# Side-chain changes in an antibody Fv against molybdopterin converting factor subunit 1

The target is molybdopterin converting factor subunit 1 from Oceanospirillales.

Target sequence: MKVIFFAALKEQLATAELELTTEQASSIDSVAQLKHYLIGQNPAWQPHLDKPNILCAVNQTIVNNPEHSLKYGDEVAFFPPVTGG

Starting Fv, numbered sequentially along each chain: VH: EVQLVESGGGVVQPGRSLRLSCAASGFYFEKSSHHWVRQAPGKGLEWVAVILNFGNFTYYADSVKGRFTISRDNSKSTLYLQMNNLRAEDTAVYYCARVDVDYDDDDYDDYSLRTYWGQGTLVTVSS VL: QSVLTQPPSVSAAPGQKVTISCSGSSSNIGGQYVSWYQQLPGTAPKLLIYDNNKRPSGIPDRFSGSKSGTSATLGITGLQTGDEADYYCGTLDENGLVLVFGGGTKLTVL

Modelled complex:
Amino acid sequence: MKVIFFAALKEQLATAELELTTEQASSIDSVAQLKHYLIGQNPAWQPHLDKPNILCAVNQTIVNNPEHSLKYGDEVAFFPPVTGG
Amino acid sequence: EVQLVESGGGVVQPGRSLRLSCAASGFYFEKSSHHWVRQAPGKGLEWVAVILNFGNFTYYADSVKGRFTISRDNSKSTLYLQMNNLRAEDTAVYYCARVDVDYDDDDYDDYSLRTYWGQGTLVTVSS
Amino acid sequence: QSVLTQPPSVSAAPGQKVTISCSGSSSNIGGQYVSWYQQLPGTAPKLLIYDNNKRPSGIPDRFSGSKSGTSATLGITGLQTGDEADYYCGTLDENGLVLVFGGGTKLTVL
């Protein structure tokens, strides 16, 4: 399972991407579980990644449900919303 | 000069498919976010889908999820909308629209909501 | 239901001024730029105002826009019969992904 971070989130986490092994991903069935796993591995990520407005794409489709199902081999991206004006 | 030209509309029966195209010129196509917006006869504007300028990330209106697929071919500067299992309520003029939203690596880049629109292509779903 | 609220219609005499309101929320207008569109009968929407108050080339200065808090206003002075059209406000949602629109306002020039 490949995980990619974009825009300001990439800078805040000091990480552009990471790859989970089959064993690491075996207990991750949803976007919410993936976030919990990632924060568990790096607790300093919690204030940046555990925001209600962080966007998520699974295999290039943006999803709005934290319970969205994940499978081994999925590509998951996280990025912040765009605001201006 | 920015130009967007939609094509592929027509009259089809319910349950059938259509593929719309939007040919773009006059800008860096791969650097823009692209939308489909539709307008049913006598109705207002309804957003349909977006494809972002990075990662080809897509998002859809609930009314079309699972039936419509937005895509692009940067080598042809062309946006597509694949419409499957069409319903009568999908009858509308379909517009492609360009928005310069930059989701790149820097801190939040300011954007402009200076939109560019095509002239539309009519889709009629009728038995 | 449109996400942004506009009056269904407005009218004024030639040469007069009219304003068209657009009401949203902190989830859209409050954090995003506002654009305005003119749609003449049988035609595509045409951009009149972008980024709250900017005019594209070719739009006369009798068209103006403003934004305050979660609301936006289109102003039209020196009304002409050719201004009879539907007018839409539009913005982005809180995430910058979805184009959201008002229900449109029909302008009649009497």
């Amino acid at each position: 399972m490949k995980v990619i971070f974009f825009a300001a989130l990439k800078e805040q986490l000091a990480t552009a991407e990471l790859e989970l092994t089959t064993e690491q991903a075996s207990s991750i069935d949803s976007v919410a579980q993936l976030k919990h796993y990632l924060i568990g591995q790096n607790p300093a990520w919690q204030p940046h990644l555990d925001k209600p407005n962080i966007l998520c794409a699974v295999n290039q489709t943006i999803v709005n449900n934290p319970e969205h199902s994940l499978k081994y081999g999925d590509e998951v991206a996280f990025f912040p919303p765009v605001t201006g004006g | 000069e920015v130009q967007l030209v939609e094509s592929g509309g027509g009259v089809v029966q319910p349950g059938r498919s259509l593929r719309l195209s939007c040919a773009a010129s006059g800008f860096y196509f791969e650097k823009s976010s692209h939308h489909w917006v539709r307008q049913a006869p006598g109705k207002g504007l309804e957003w349909v889908a977006v494809i972002l300028n990075f990662g080809n990330f897509t998002y859809y209106a609930d009314s079309v999820k699972g039936r419509f697929t937005i895509s692009r071919d940067n080598s042809k500067s062309t946006l597509y909308l694949q419409m499957n299992n069409l319903r009568a309520e999908d009858t509308a003029v379909y517009y492609c629209a360009r928005v310069d939203v930059d989701y790149d690596d820097d801190d939040y880049d300011d954007y402009s909501l200076r939109t560019y629109w095509g002239q539309g292509t009519l889709v009629t779903v009728s038995s | 239901q449109s996400v942004l609220t506009q009056p269904p219609s407005v009218s004024a005499a030639p040469g007069q001024k009219v304003t068209i309101s657009c009401s949203g929320s902190s989830s859209n207008i409050g954090g995003q730029y506002v654009s305005w569109y003119q749609q003449l009968p049988g035609t595509a929407p045409k951009l009149l105002i972008y980024d709250n108050n900017k005019r594209p080339s070719g739009i006369p200065d009798r068209f103006s826009g403003s934004k305050s808090g979660t609301s936006a206003t289109l102003g039209i002075t020196g009304l002409q019969t050719g201004d009879e059209a539907d007018y839409y406000c539009g913005t982005l949602d809180e995430n910058g992904l979805v184009l959201v629109f008002g229900g449109g306002t029909k302008l009649t020039v009497l």

All structures and effects described here are computed predictions, untested by experiment.

## CDR-H2, CDR-L3 and the target's strands

The first mutant carries heavy-chain T58->R in CDR-H2 and is superior by the score. Both residues form backbone-to-backbone hydrogen bonds with target Q60 and I62. Arginine gives up threonine's extra bond to the Q60 backbone, and light-chain N95 loses contact with target P81, so the contacts do not explain the gain. R58 enters the parent sequence.

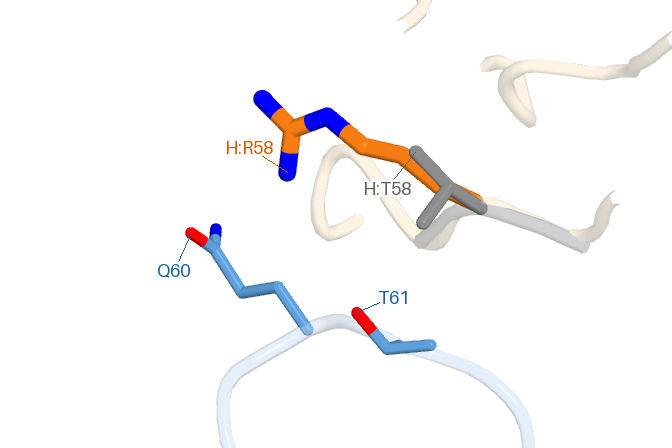
Heavy-chain T58->R, with the old side chain in gray, the new one in orange, and target Q60 and T61 in blue. The close-ups each come from a single predicted structure, whose polar contacts are dashed; the text goes by what most predictions agree on, which may be fewer bonds.

Light-chain L97->Y, in CDR-L3, is predicted to weaken binding. Tyrosine keeps leucine's contacts with target L55 and I62, reaches F79 and hydrogen-bonds to the P80 backbone. However, heavy-chain L52 loses its own contact with target F79, suggesting that the larger ring crowds an occupied patch. Leucine stays.

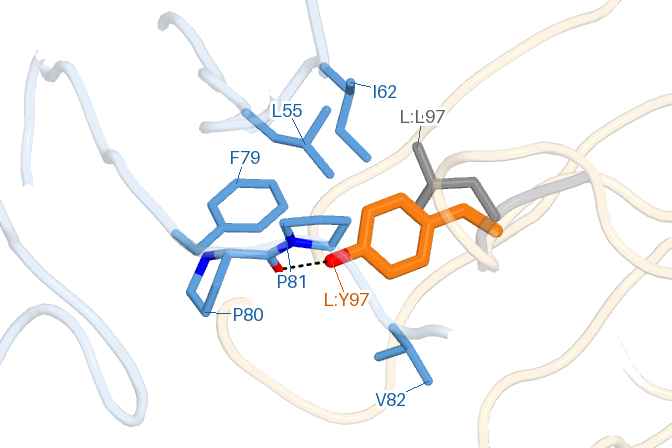
Light-chain L97->Y among target L55, I62, F79 and P80.

Heavy-chain F57->E and Y108->D together give a mutant far inferior by the score. In the parent sequence, F57 lies against target F6, A57, Q60, I62, A77 and F79, while Y108 in CDR-H3 meets target A7 and P80. The mutant cannot be placed reliably on the target. Burying carboxylates on these mostly nonpolar surfaces is probably costly, though the two effects cannot be separated.

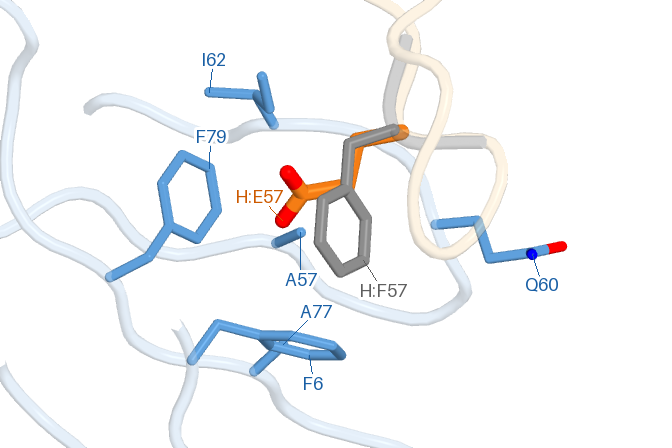
Heavy-chain F57->E overlaid on the parent pose, near target F6, I62 and F79.

On its own, heavy-chain F57->G is predicted to weaken binding greatly. Glycine removes the ring that covers the target's strand face, and no dependable binding mode emerges. Lost hydrophobic burial is the likely cause, perhaps compounded by a more flexible loop.

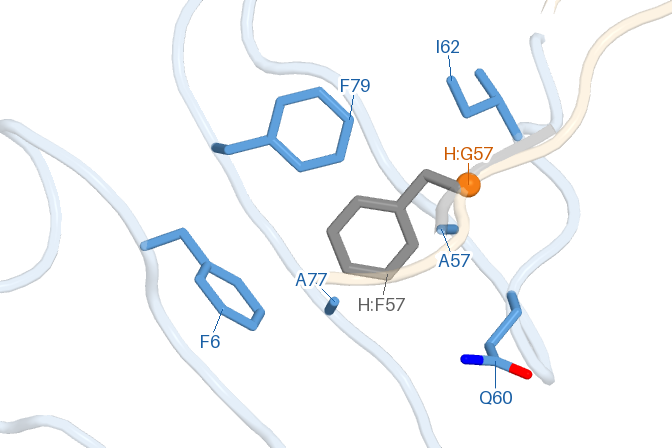
Heavy-chain F57->G overlaid on the parent pose, facing target F6, A57, A77 and F79.

## CDR-H3 and the neighboring CDR-H2

Pairing heavy-chain D104->I with D105->V leaves the score about level. These CDR-H3 aspartates only graze target A7, and neither replacement finds a lasting contact. Added hydrophobicity seems to offer little where there is nothing to bury it against, and the parent sequence is kept.

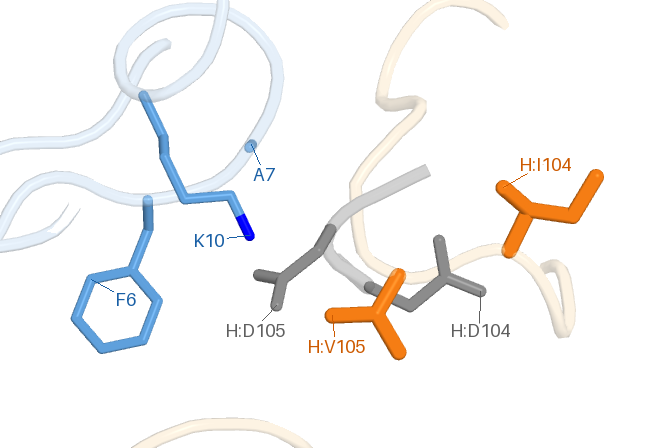
Heavy-chain D104->I and D105->V near target F6, A7 and K10.

The heavy-chain Y103->E mutant is inferior by the score. Tyrosine rests on V82 in the target's C-terminal tail, whereas glutamate makes no stable contact. Heavy-chain V101 also leaves V82, and light-chain G31 loses its bond to target G84, although light-chain Q32 gains one there. The ring probably helps seat the tail in a way a charged side chain cannot.

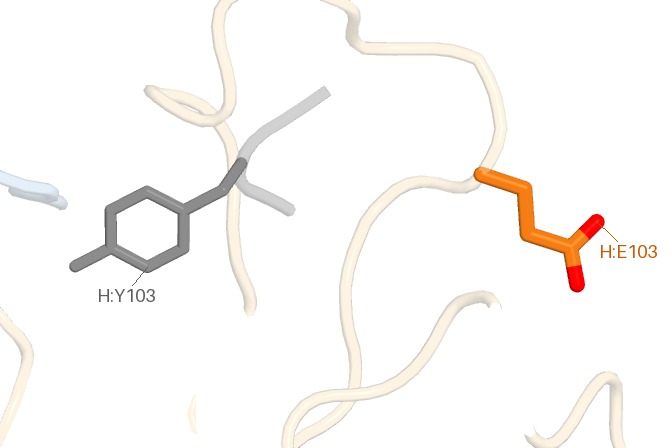
Heavy-chain Y103->E, with the parent Fv overlaid on the mutant pose and no target residue near enough to draw.

A large weakening of binding is predicted for heavy-chain L52->S in CDR-H2. Leucine touches target I62 and F79, but with serine the complex has no trustworthy arrangement. A small polar side chain presumably leaves a gap in the hydrophobic patch that L52 shares with heavy-chain F57.

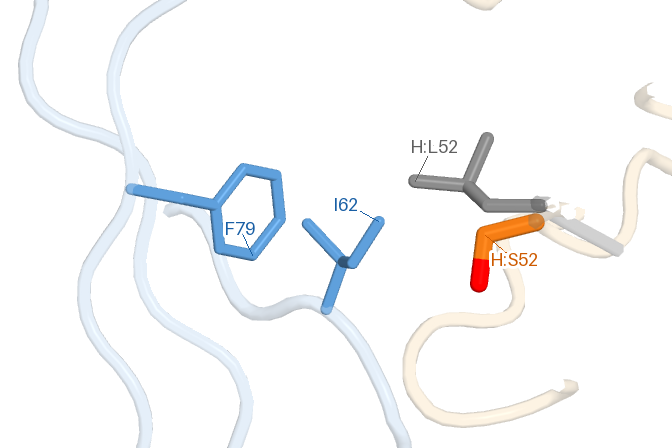
Heavy-chain L52->S overlaid on the parent pose, beside target I62 and F79.

## The target's tail and strand face

Light-chain G31->H, in CDR-L1, leaves predicted binding essentially unchanged. Histidine keeps the backbone bond to target G84 and adds a contact with T83, which brings no evident benefit. The change is not carried forward.

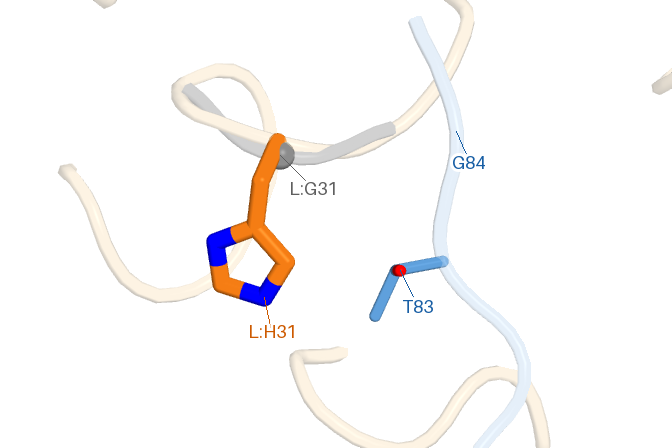
Light-chain G31->H beside target T83 and G84.

Combining heavy-chain R58->T with light-chain Q32->D is inferior by the score. Threonine restores its extra bond to target Q60. Glutamine hydrogen-bonds to the target backbone at V82 and G84, while the shorter aspartate only skims T83, G84 and G85. Bonds from light-chain G31 and K67 to the tail also disappear. Because T58 undoes an earlier gain, the aspartate's share of the loss is uncertain.

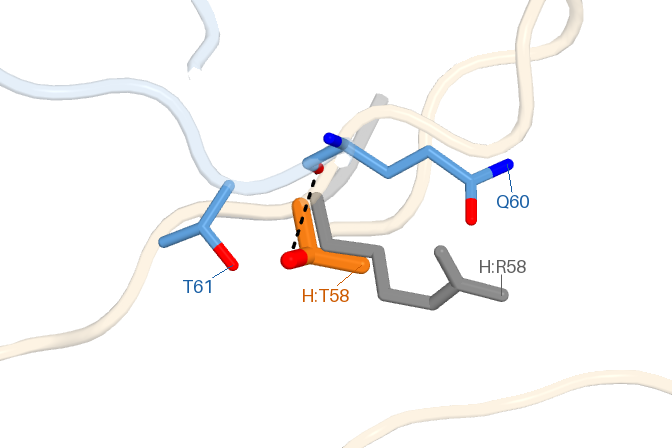
Heavy-chain R58->T beside target Q60 and T61.

Heavy-chain F57->M with Y108->L is predicted to weaken binding. Methionine reaches the same target residues as phenylalanine, and leucine keeps target A7 but loses P80. Heavy-chain V101, Y103 and Y111 all come away from target V82. A looser CDR-H3 may underlie the result, but neither change is isolated.

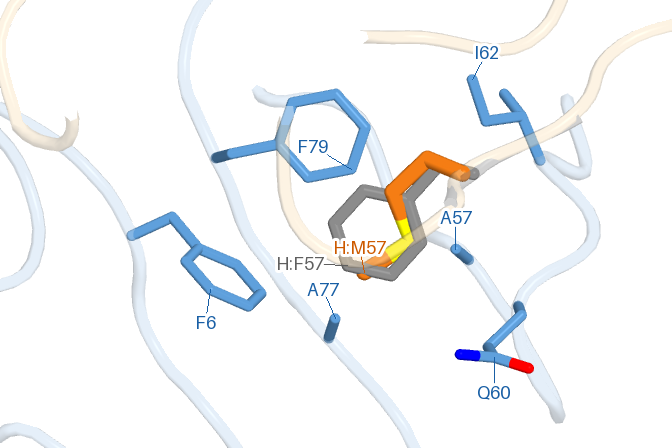
Heavy-chain F57->M against target F6, A57, I62 and F79.

A mutant with heavy-chain R58->T and light-chain Y33->H is inferior to the parent sequence by the score. Threonine again regains its bond to target Q60. Tyrosine covers target G84 and G85 and shares a backbone bond with G84, whereas histidine has no persistent contact. Target V82 moves from heavy-chain V101 and Y111 to L52 and F54. The reversion at 58 could account for the decline by itself.

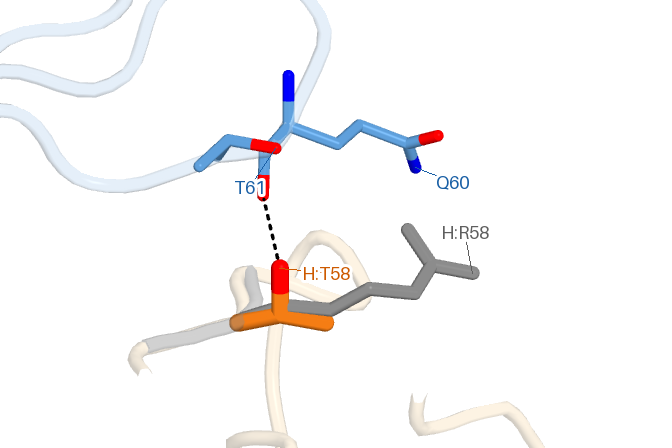
Heavy-chain R58->T, shown with target Q60 and T61.

With light-chain G31->S, the score is about the same, and glycine stays. The bond to target G84 survives, as it does with histidine. That bond uses only backbone atoms, which probably explains the position's tolerance.

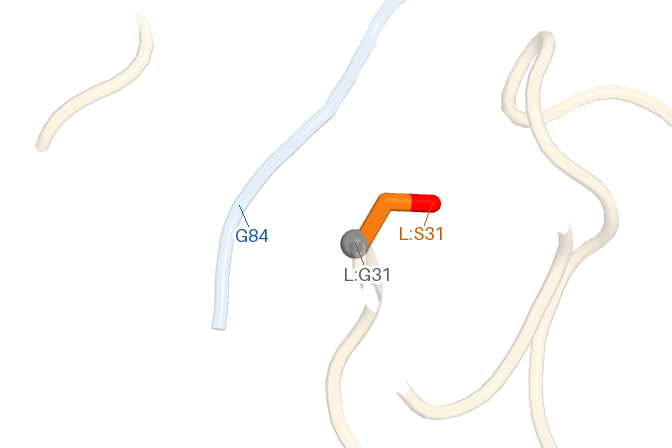
Light-chain G31->S next to target G84.

Heavy-chain F57->Y plus light-chain Y33->F is predicted to weaken binding sharply. Y57 keeps target F6, A57, Q60 and A77 but loses I62 and F79. F33 retains target G85 while losing both its packing and its backbone bond at G84. Adding a hydroxyl on the nonpolar strand face may be harmful, as may removing one near the tail, and this pair cannot distinguish them.

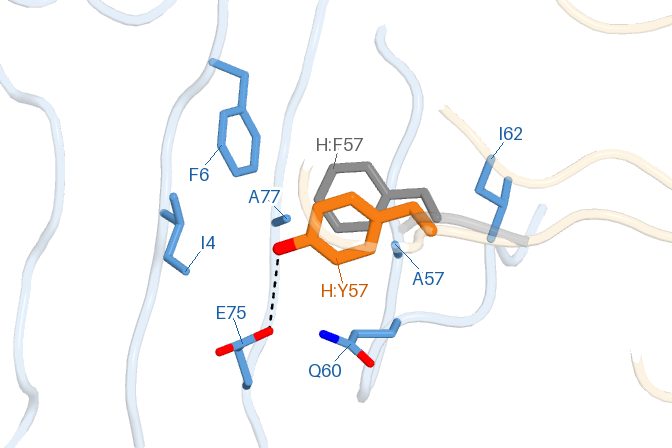
Heavy-chain F57->Y among target F6, A57, Q60, I62 and A77.

## CDR-L3, CDR-H1 and CDR-H2

Light-chain N95->P is far inferior by the score. Both residues contact target L55, but only asparagine makes a backbone-to-backbone bond with target V82. Proline lacks an amide hydrogen and restricts the loop's shape, either of which could break that bond. The Fv shifts, and light-chain Q32 and K67 lose their bonds to target G84 and G85, respectively.

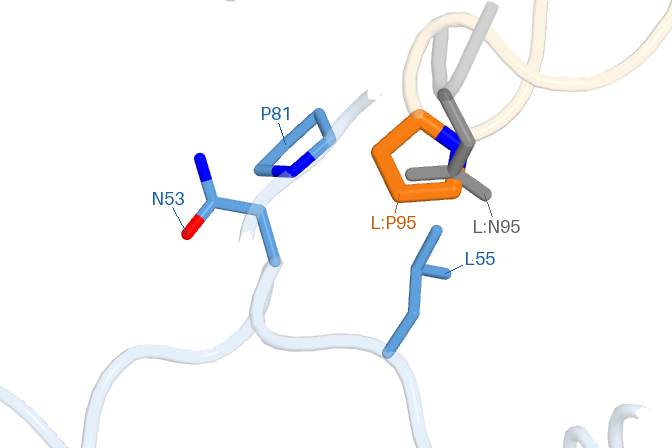
Light-chain N95->P near target N53, L55 and P81.

Together, heavy-chain K31->H and F57->I are predicted to strengthen binding. In CDR-H1, histidine meets target V82, where lysine has no regular partner. Isoleucine keeps target F6, A57, I62 and F79 while releasing Q60 and A77. The pose moves: target V82 gains packing from heavy-chain L52 and loses it from V101, Y103 and Y111. Heavy-chain V101 now touches target T83, and Y103 hydrogen-bonds to the V82 backbone. This reseating of the tail may explain the gain, though neither change can be credited alone. Both join the parent sequence.

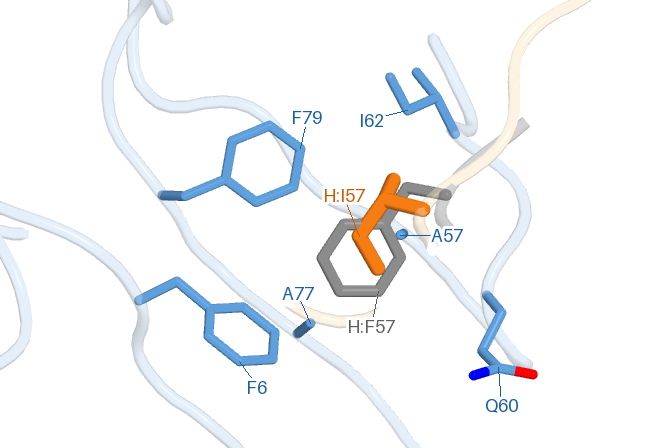
Heavy-chain F57->I facing target F6, A57, I62 and F79.

Light-chain E94->K, in CDR-L3, is predicted to weaken binding severely. Glutamate only brushes target P81 and T83, yet the lysine mutant yields no reliable complex. Such light contacts do not explain the loss, although the charge reversal might disturb the loop that carries light-chain N95.

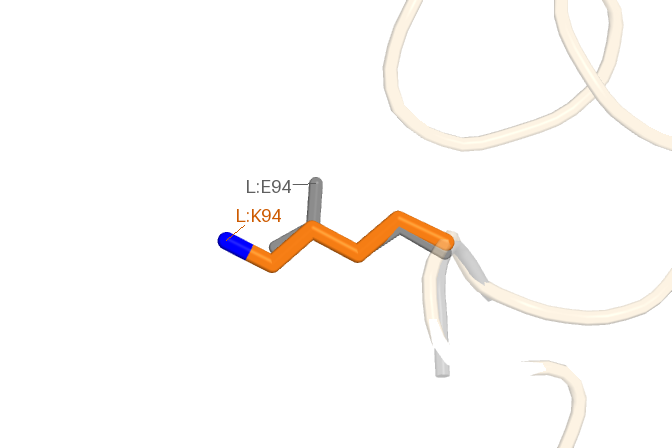
Light-chain E94->K overlaid on the parent pose, with no target residue near enough to draw.

## The whole interface

The best design carries heavy-chain K31->H, F57->I and T58->R. It is far superior to the starting Fv by the score, and its interface is predicted with moderate confidence.

Final sequence: VH: EVQLVESGGGVVQPGRSLRLSCAASGFYFEHSSHHWVRQAPGKGLEWVAVILNFGNIRYYADSVKGRFTISRDNSKSTLYLQMNNLRAEDTAVYYCARVDVDYDDDDYDDYSLRTYWGQGTLVTVSS VL: QSVLTQPPSVSAAPGQKVTISCSGSSSNIGGQYVSWYQQLPGTAPKLLIYDNNKRPSGIPDRFSGSKSGTSATLGITGLQTGDEADYYCGTLDENGLVLVFGGGTKLTVL

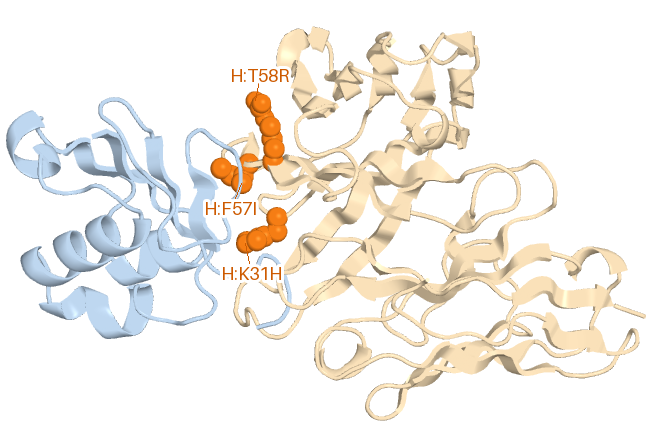
The final complex, with the target in pale blue, the Fv in pale orange, and heavy-chain H31, I57 and R58 as orange spheres.

On the patch formed by target F6, L55, A57, I62 and F79, the predictions favor well-fitted nonpolar side chains: leucine at heavy-chain 52 and light-chain 97, and phenylalanine or isoleucine at heavy-chain 57, with isoleucine tested only alongside H31. They prefer arginine to threonine at heavy-chain 58, whose backbone pairs with target Q60 and I62.

Along the target's tail, they favor tyrosine over glutamate at heavy-chain 103 and a residue at light-chain 95 that preserves the backbone bond to target V82. Light-chain 31 and heavy-chain 104 and 105 tolerate the changes tried. The predictions argue against small or polar residues in the hydrophobic patch, a bulky tyrosine at light-chain 97, proline at light-chain 95 and lysine at light-chain 94.